# Reading a nanobody interface with a PadR domain

The starting design was a nanobody modelled against a bacterial PadR transcription regulator N-terminal domain-containing protein. Its CDR1 loop rested against a target helix, CDR2 met charged residues on a strand, and CDR3 ran along a neighbouring strand before reaching the helices. Every structure and outcome here was computed, so statements about binding are predictions rather than measurements.

Target sequence: MDAKSNFRRGSVELLVLHLLQEKDYYGYELSQNIKSRSNGIIDIPVGSLYPALYKLIDNGYITDYKQQAGKRLVRVYYHLEPEGKERLDLLLEDYYATNTGIQNILNYELKEGEE

Starting nanobody: QVQLVESGGGLVQAGGSLRLSCAASGRNLKYYALGWFRQAQGKEREFVATISWRDGDTYYTNSVKGRFTISRDDATNTVYLQMNSLKPEDTAIYYCAALPGIVKPESGDDGELQYWGQGTQVTVSS

Numbering runs sequentially along each chain, without an antibody numbering scheme. Each round made one edit to the best design so far, called the reference, and was compared with it.

## CDR1 and CDR3 beside the helices

Round 1 made Y32T in CDR1, which was predicted to be helpful. The binder's Tyr32 had leaned against the target's helical Tyr54, whereas threonine only grazed it. Elsewhere, binder Arg54 settled against target Asp64, and binder Glu112 gained a hydrogen bond to the backbone of target Tyr28. Removing a bulky ring may have let the other loops seat better. This design became the reference.

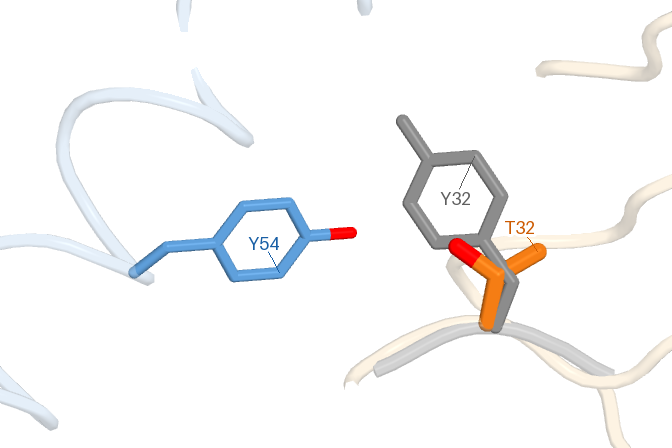
Y32T beside target Tyr54, with the old side chain in gray, the new one in orange and target residues in blue. Dashes in these pictures mark polar contacts in a single prediction; some don't hold up in repeat predictions, and the text doesn't count them.

In round 2, G111L in CDR3 was predicted to be very harmful. Gly111 had just brushed target Tyr28, and leucine found no lasting partner. Binder Glu112 lost its hydrogen bond to the Tyr28 backbone, and binder Arg54 lost contact with target Val76. A hydrophobic group with nowhere to bury itself may have disturbed the loop. Glycine stayed.

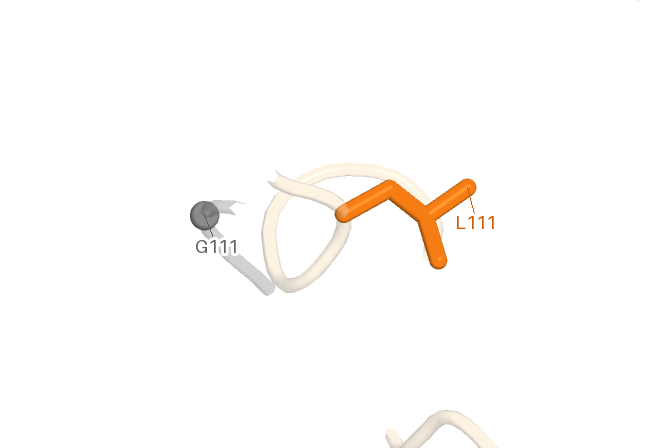
G111L, with the old binder laid onto the new pose and no target residue close enough to draw.

## Polar contacts across the binding loops

Y59S, the CDR2 edit of round 3, was predicted to be strongly harmful. Tyr59 had hydrogen-bonded to Lys66 on a target strand, and the variant could not be placed with confidence. Serine also carries a hydroxyl, but probably holds it too close to the backbone to reach the lysine. The reference was unchanged.

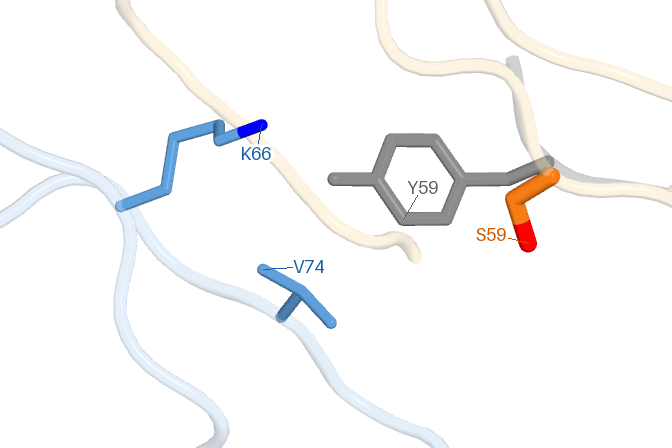
Y59S near target Lys66 and Val74, with the variant laid onto the earlier design's pose.

Round 4 brought E112Y in CDR3, and the prediction was that it would be very harmful. Glu112 had lain against target Tyr28, hydrogen-bonded to that residue's backbone and to Tyr50, and formed a salt bridge with Arg75. Tyrosine gave no reliable pose. A large neutral ring seemed a poor substitute for a carboxylate among these hydrogen-bond donors, and the edit was dropped.

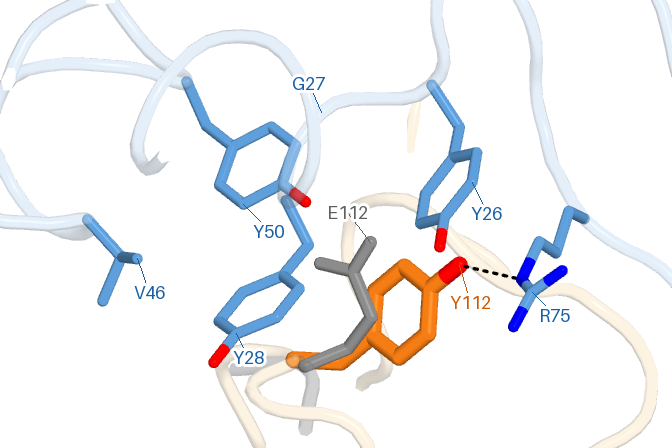
E112Y among target residues including Tyr28, Tyr50 and Arg75.

For round 5, Y31F in CDR1 was predicted to be severely harmful. Tyr31 had nestled against target Tyr54, Ile57 and Asp58, hydrogen-bonding to the aspartate. Phenylalanine made only a backbone hydrogen bond to Tyr54, and the pose shifted. Binder Asn28 moved from target Tyr54 to Pro51, binder Lys30 met Tyr54, and binder Arg54 lost its packing against target Asp64 and Val76. Since the two rings differ only by a hydroxyl, that group probably helped fix CDR1 in place. Tyrosine was kept.

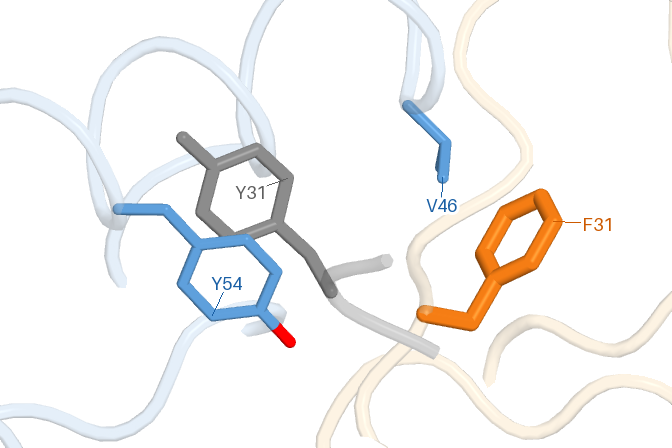
Y31F near target Val46 and Tyr54, with the old binder laid onto the new pose.

R54P in CDR2 followed in round 6 and was predicted to be highly harmful. The binder's Arg54 had lain against target Asp64 and Val76, pairing its charge with the aspartate. No dependable pose emerged with proline, which both removes the charge and restricts the backbone. Either effect could have mattered, and the reference stood.

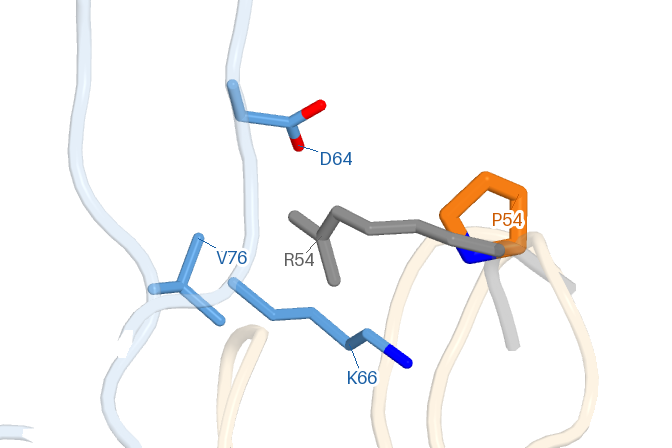
R54P near target Asp64, Lys66 and Val76, with the variant laid onto the earlier design's pose.

## The strand face and its surroundings

Round 7 tested S52W in CDR2, an edit predicted to be helpful. Ser52 had scarcely reached target Lys66, while tryptophan spread across Tyr65, Lys66 and Val76. Binder Arg54 gave up its packing against Asp64 and Val76 but kept its salt bridge. The broad indole probably filled spare room over the strands, where valine and the carbon chain of lysine offer nonpolar surface. The new reference carried both Y32T and S52W.

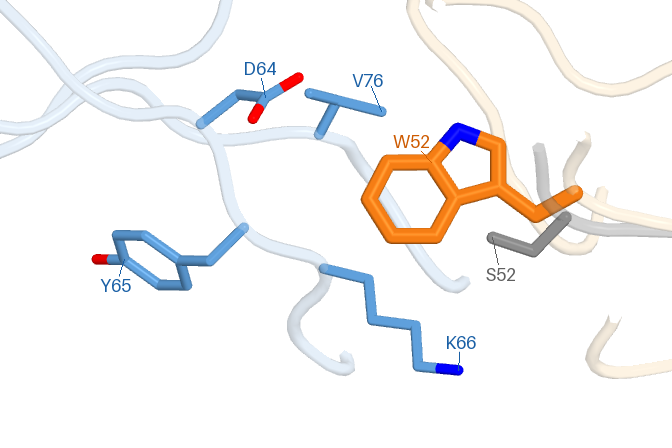
S52W beside target Asp64, Tyr65, Lys66 and Val76.

K104Y, in CDR3, was predicted to be harmless in round 8, leaving the design about level. Like lysine, tyrosine lay against target Arg72 and Val74 and kept the backbone hydrogen bond with Val74. Binder Ile102 lost contact with target Leu73, and binder Val103 with target Lys66, at no evident net cost. The positive charge therefore appeared dispensable, but with no gain, lysine remained.

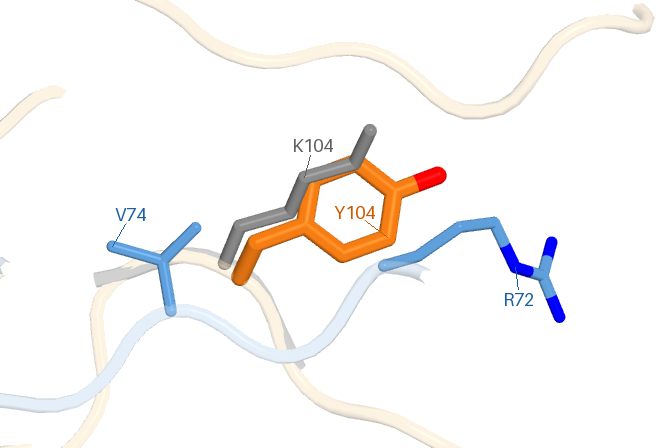
K104Y beside target Arg72 and Val74.

The edit in round 9 was G111E in CDR3, predicted to be harmless and to bring no real gain. Glutamate rested against target Tyr28, which glycine had only skimmed. This position could therefore take a side chain, and the contrast with leucine suggested that a flexible, polar one suited it better than a branched, hydrophobic one. The reference kept glycine.

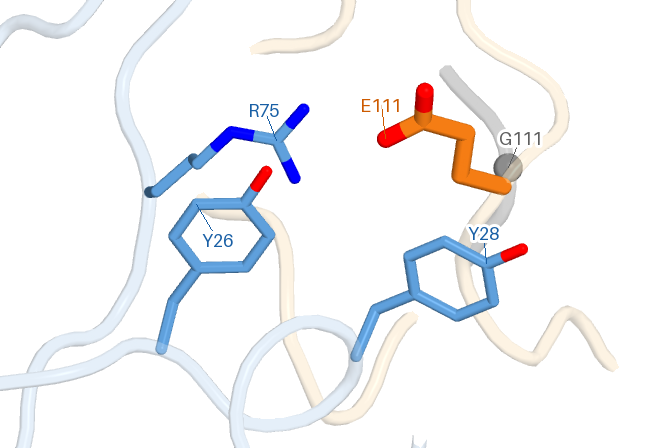
G111E near target Tyr26, Tyr28 and Arg75.

In round 10, the prediction for V103Y in CDR3 was very harmful. Val103 had fitted against target Lys66 and Val74 while its backbone hydrogen-bonded to that of Val74. The tyrosine variant had no convincing placement. Backbone pairing holds two chains close together, so there may have been too little room for a ring. Valine stayed.

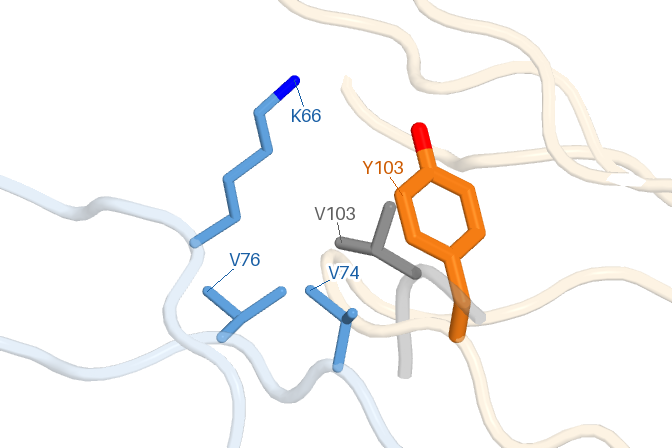
V103Y near target Lys66, Val74 and Val76, with the variant laid onto the earlier design's pose.

Round 11 tried V103L at the same position, and it was predicted to be harmful. Leucine preserved valine's contacts and also reached target Val76. However, binder Trp52 lost target Tyr65, binder Tyr59 lost its hydrogen bond to target Lys66, and binder Ile102 lost target Leu73. Even modest extra bulk seemed to displace neighbouring contacts, so the edit was set aside.

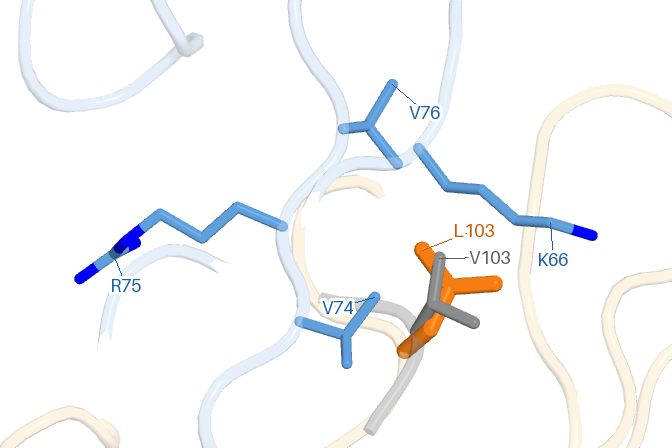
V103L beside target Lys66, Val74, Arg75 and Val76.

## The helical face and the flanks of CDR3

Y31N in CDR1 was predicted to be harmful in round 12. Asparagine touched target Tyr54, made a backbone hydrogen bond to it and hydrogen-bonded to Tyr78, but lacked tyrosine's contacts with Ile57 and Asp58. Binder Lys30 gained contact with Tyr54, while binder Trp52 lost target Tyr65, binder Lys104 lost target Arg72, and binder Glu112 lost its bond to the target Tyr28 backbone. Both replacements for Tyr31 had thus forfeited the Asp58 hydrogen bond, though asparagine's new polar partner may have softened the loss. Tyr31 was retained.

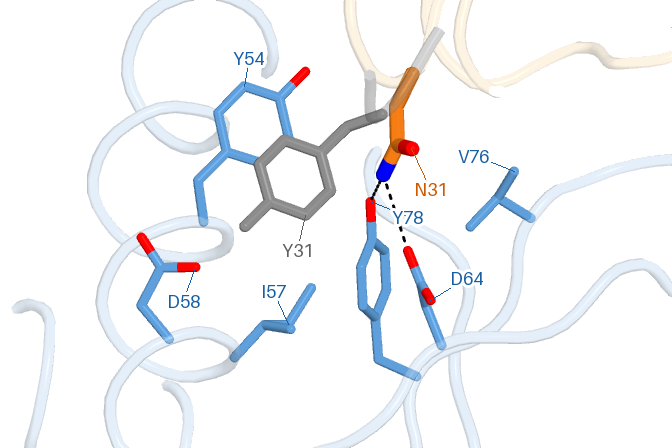
Y31N among target residues including Tyr54, Ile57, Asp58 and Tyr78.

Round 13 introduced E112W in CDR3, predicted to be strongly harmful. Tryptophan lay against target Tyr28 and Tyr50, but glutamate's hydrogen bonds and its salt bridge with Arg75 were gone. Aromatic contact apparently could not repay the lost polar interactions, and the reference held.

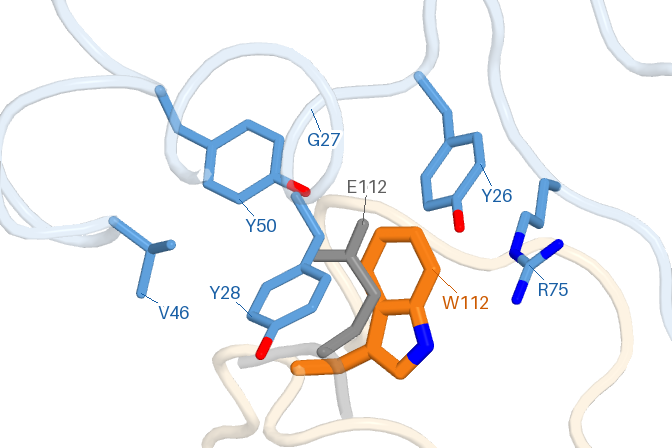
E112W among target residues including Tyr28, Tyr50 and Arg75.

In round 14, N28M in CDR1 was predicted to be harmless, performing much like the reference. The binder's Asn28 had touched target Tyr54, and methionine touched both Tyr54 and Pro51. Binder Asp110 also gained a salt bridge with target Arg75. The contacts did not explain why these additions brought no benefit. Asparagine remained.

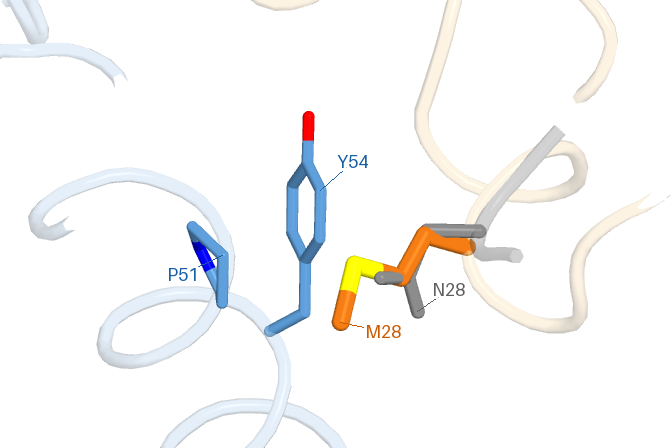
N28M beside target Pro51 and Tyr54.

E112I, the CDR3 edit of round 15, was predicted to be harmful. Isoleucine kept none of glutamate's links to target Tyr28, Tyr50 and Arg75, and binder Val103 lost contact with target Lys66. The penalty was smaller than with either aromatic residue, perhaps because isoleucine was easier to accommodate. All these substitutions pointed to the value of the carboxylate, which was kept.

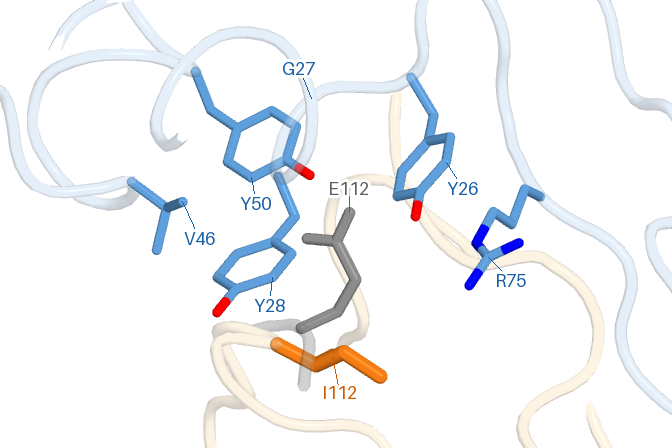
E112I among target residues including Tyr28, Tyr50 and Arg75.

Round 16 made K104G in CDR3, and this was predicted to be severely harmful. The backbone hydrogen bond to target Val74 survived, but lysine's packing against Arg72 and Val74 disappeared. New contacts, from binder Pro105 to target Arg72 and a salt bridge from binder Lys30 to target Asp58, did not compensate. Since tyrosine had been tolerated, the position seemed to need a substantial side chain, either to cover the target or to steady the loop. Lysine stayed.

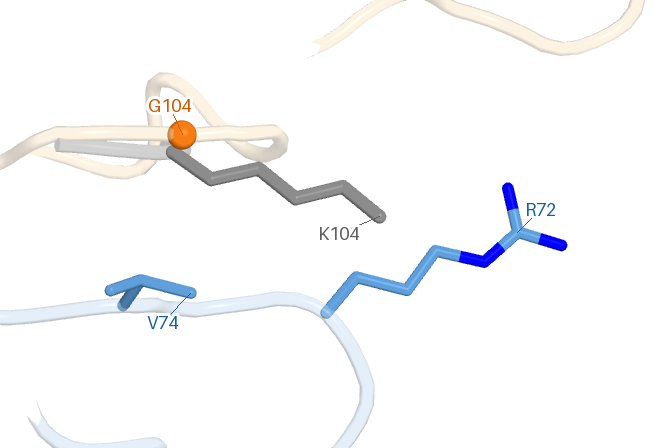
K104G beside target Arg72 and Val74.

For L113M in CDR3, round 17 predicted a very harmful effect. Leu113 had sat against the target's helical Tyr50, and the methionine variant yielded no trustworthy pose. Leucine's branched shape may have mattered, but the contacts did not account for so large a response to a conservative edit. It was not adopted.

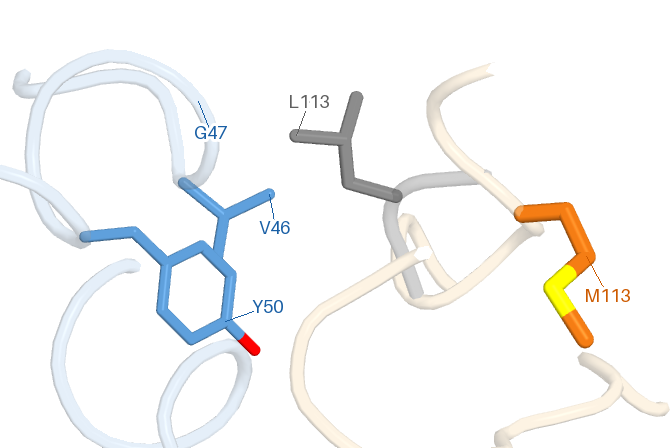
L113M near target Val46, Gly47 and Tyr50, with the variant laid onto the earlier design's pose.

In round 18, N28S in CDR1 was predicted to be harmful. Serine failed to maintain asparagine's contact with target Tyr54, and binder Trp52 lost target Tyr65. Given that methionine had been tolerated, reach probably mattered more here than polarity. The reference was unchanged.

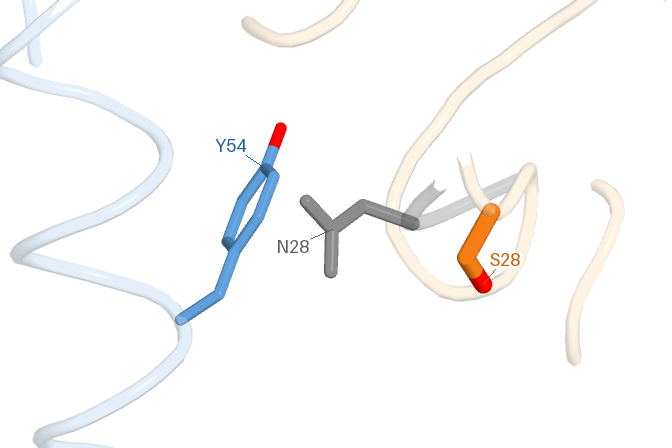
N28S near target Tyr54.

## The whole interface

The best design overall was the round 7 reference, carrying Y32T and S52W. It was predicted to bind far better than the starting nanobody, although confidence in its modelled interface was only moderate.

Final nanobody: QVQLVESGGGLVQAGGSLRLSCAASGRNLKYTALGWFRQAQGKEREFVATIWWRDGDTYYTNSVKGRFTISRDDATNTVYLQMNSLKPEDTAIYYCAALPGIVKPESGDDGELQYWGQGTQVTVSS

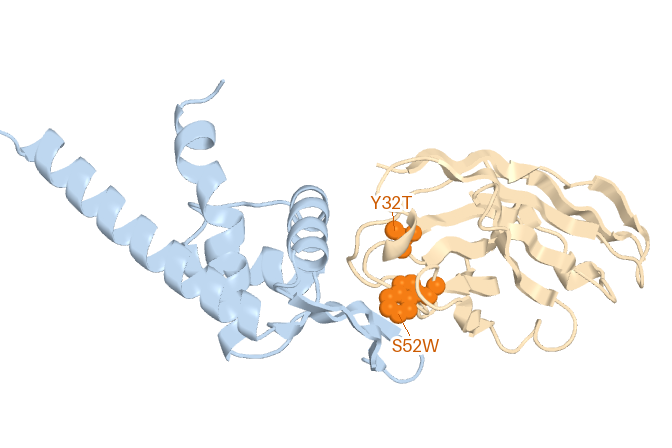
The final complex, with the target in pale blue, the binder in pale orange and the side chains changed by Y32T and S52W as orange spheres.

On the target's helices, the predictions favored binder Tyr31, with its ring against Tyr54 and Ile57 and its hydroxyl available to Asp58. Nearby, binder position 28 needed enough length to reach Tyr54, and position 32 did better with compact threonine than with tyrosine. In CDR3, they favored Glu112 for its polar links to target Tyr28, Tyr50 and Arg75, with Leu113 beside Tyr50.

On the strands, they favored a broad aromatic at binder position 52 over target Tyr65, Lys66 and Val76, with binder Arg54 facing Asp64 and binder Tyr59 reaching Lys66. Binder Asp55 and Asp57 also paired with Lys66, and binder Gly101 with the Val76 backbone, though these were never edited. Along target Val74, the preferred arrangement was backbone pairing through a small valine at binder position 103 and a sizeable side chain at 104.

The predictions argued against extra bulk at binder position 103, leucine at 111, methionine at 113, proline at 54 and very short side chains at 28, 59 or 104. They also consistently disfavored giving up the polar groups of binder Tyr31 and Glu112, even when the replacement made contacts of its own.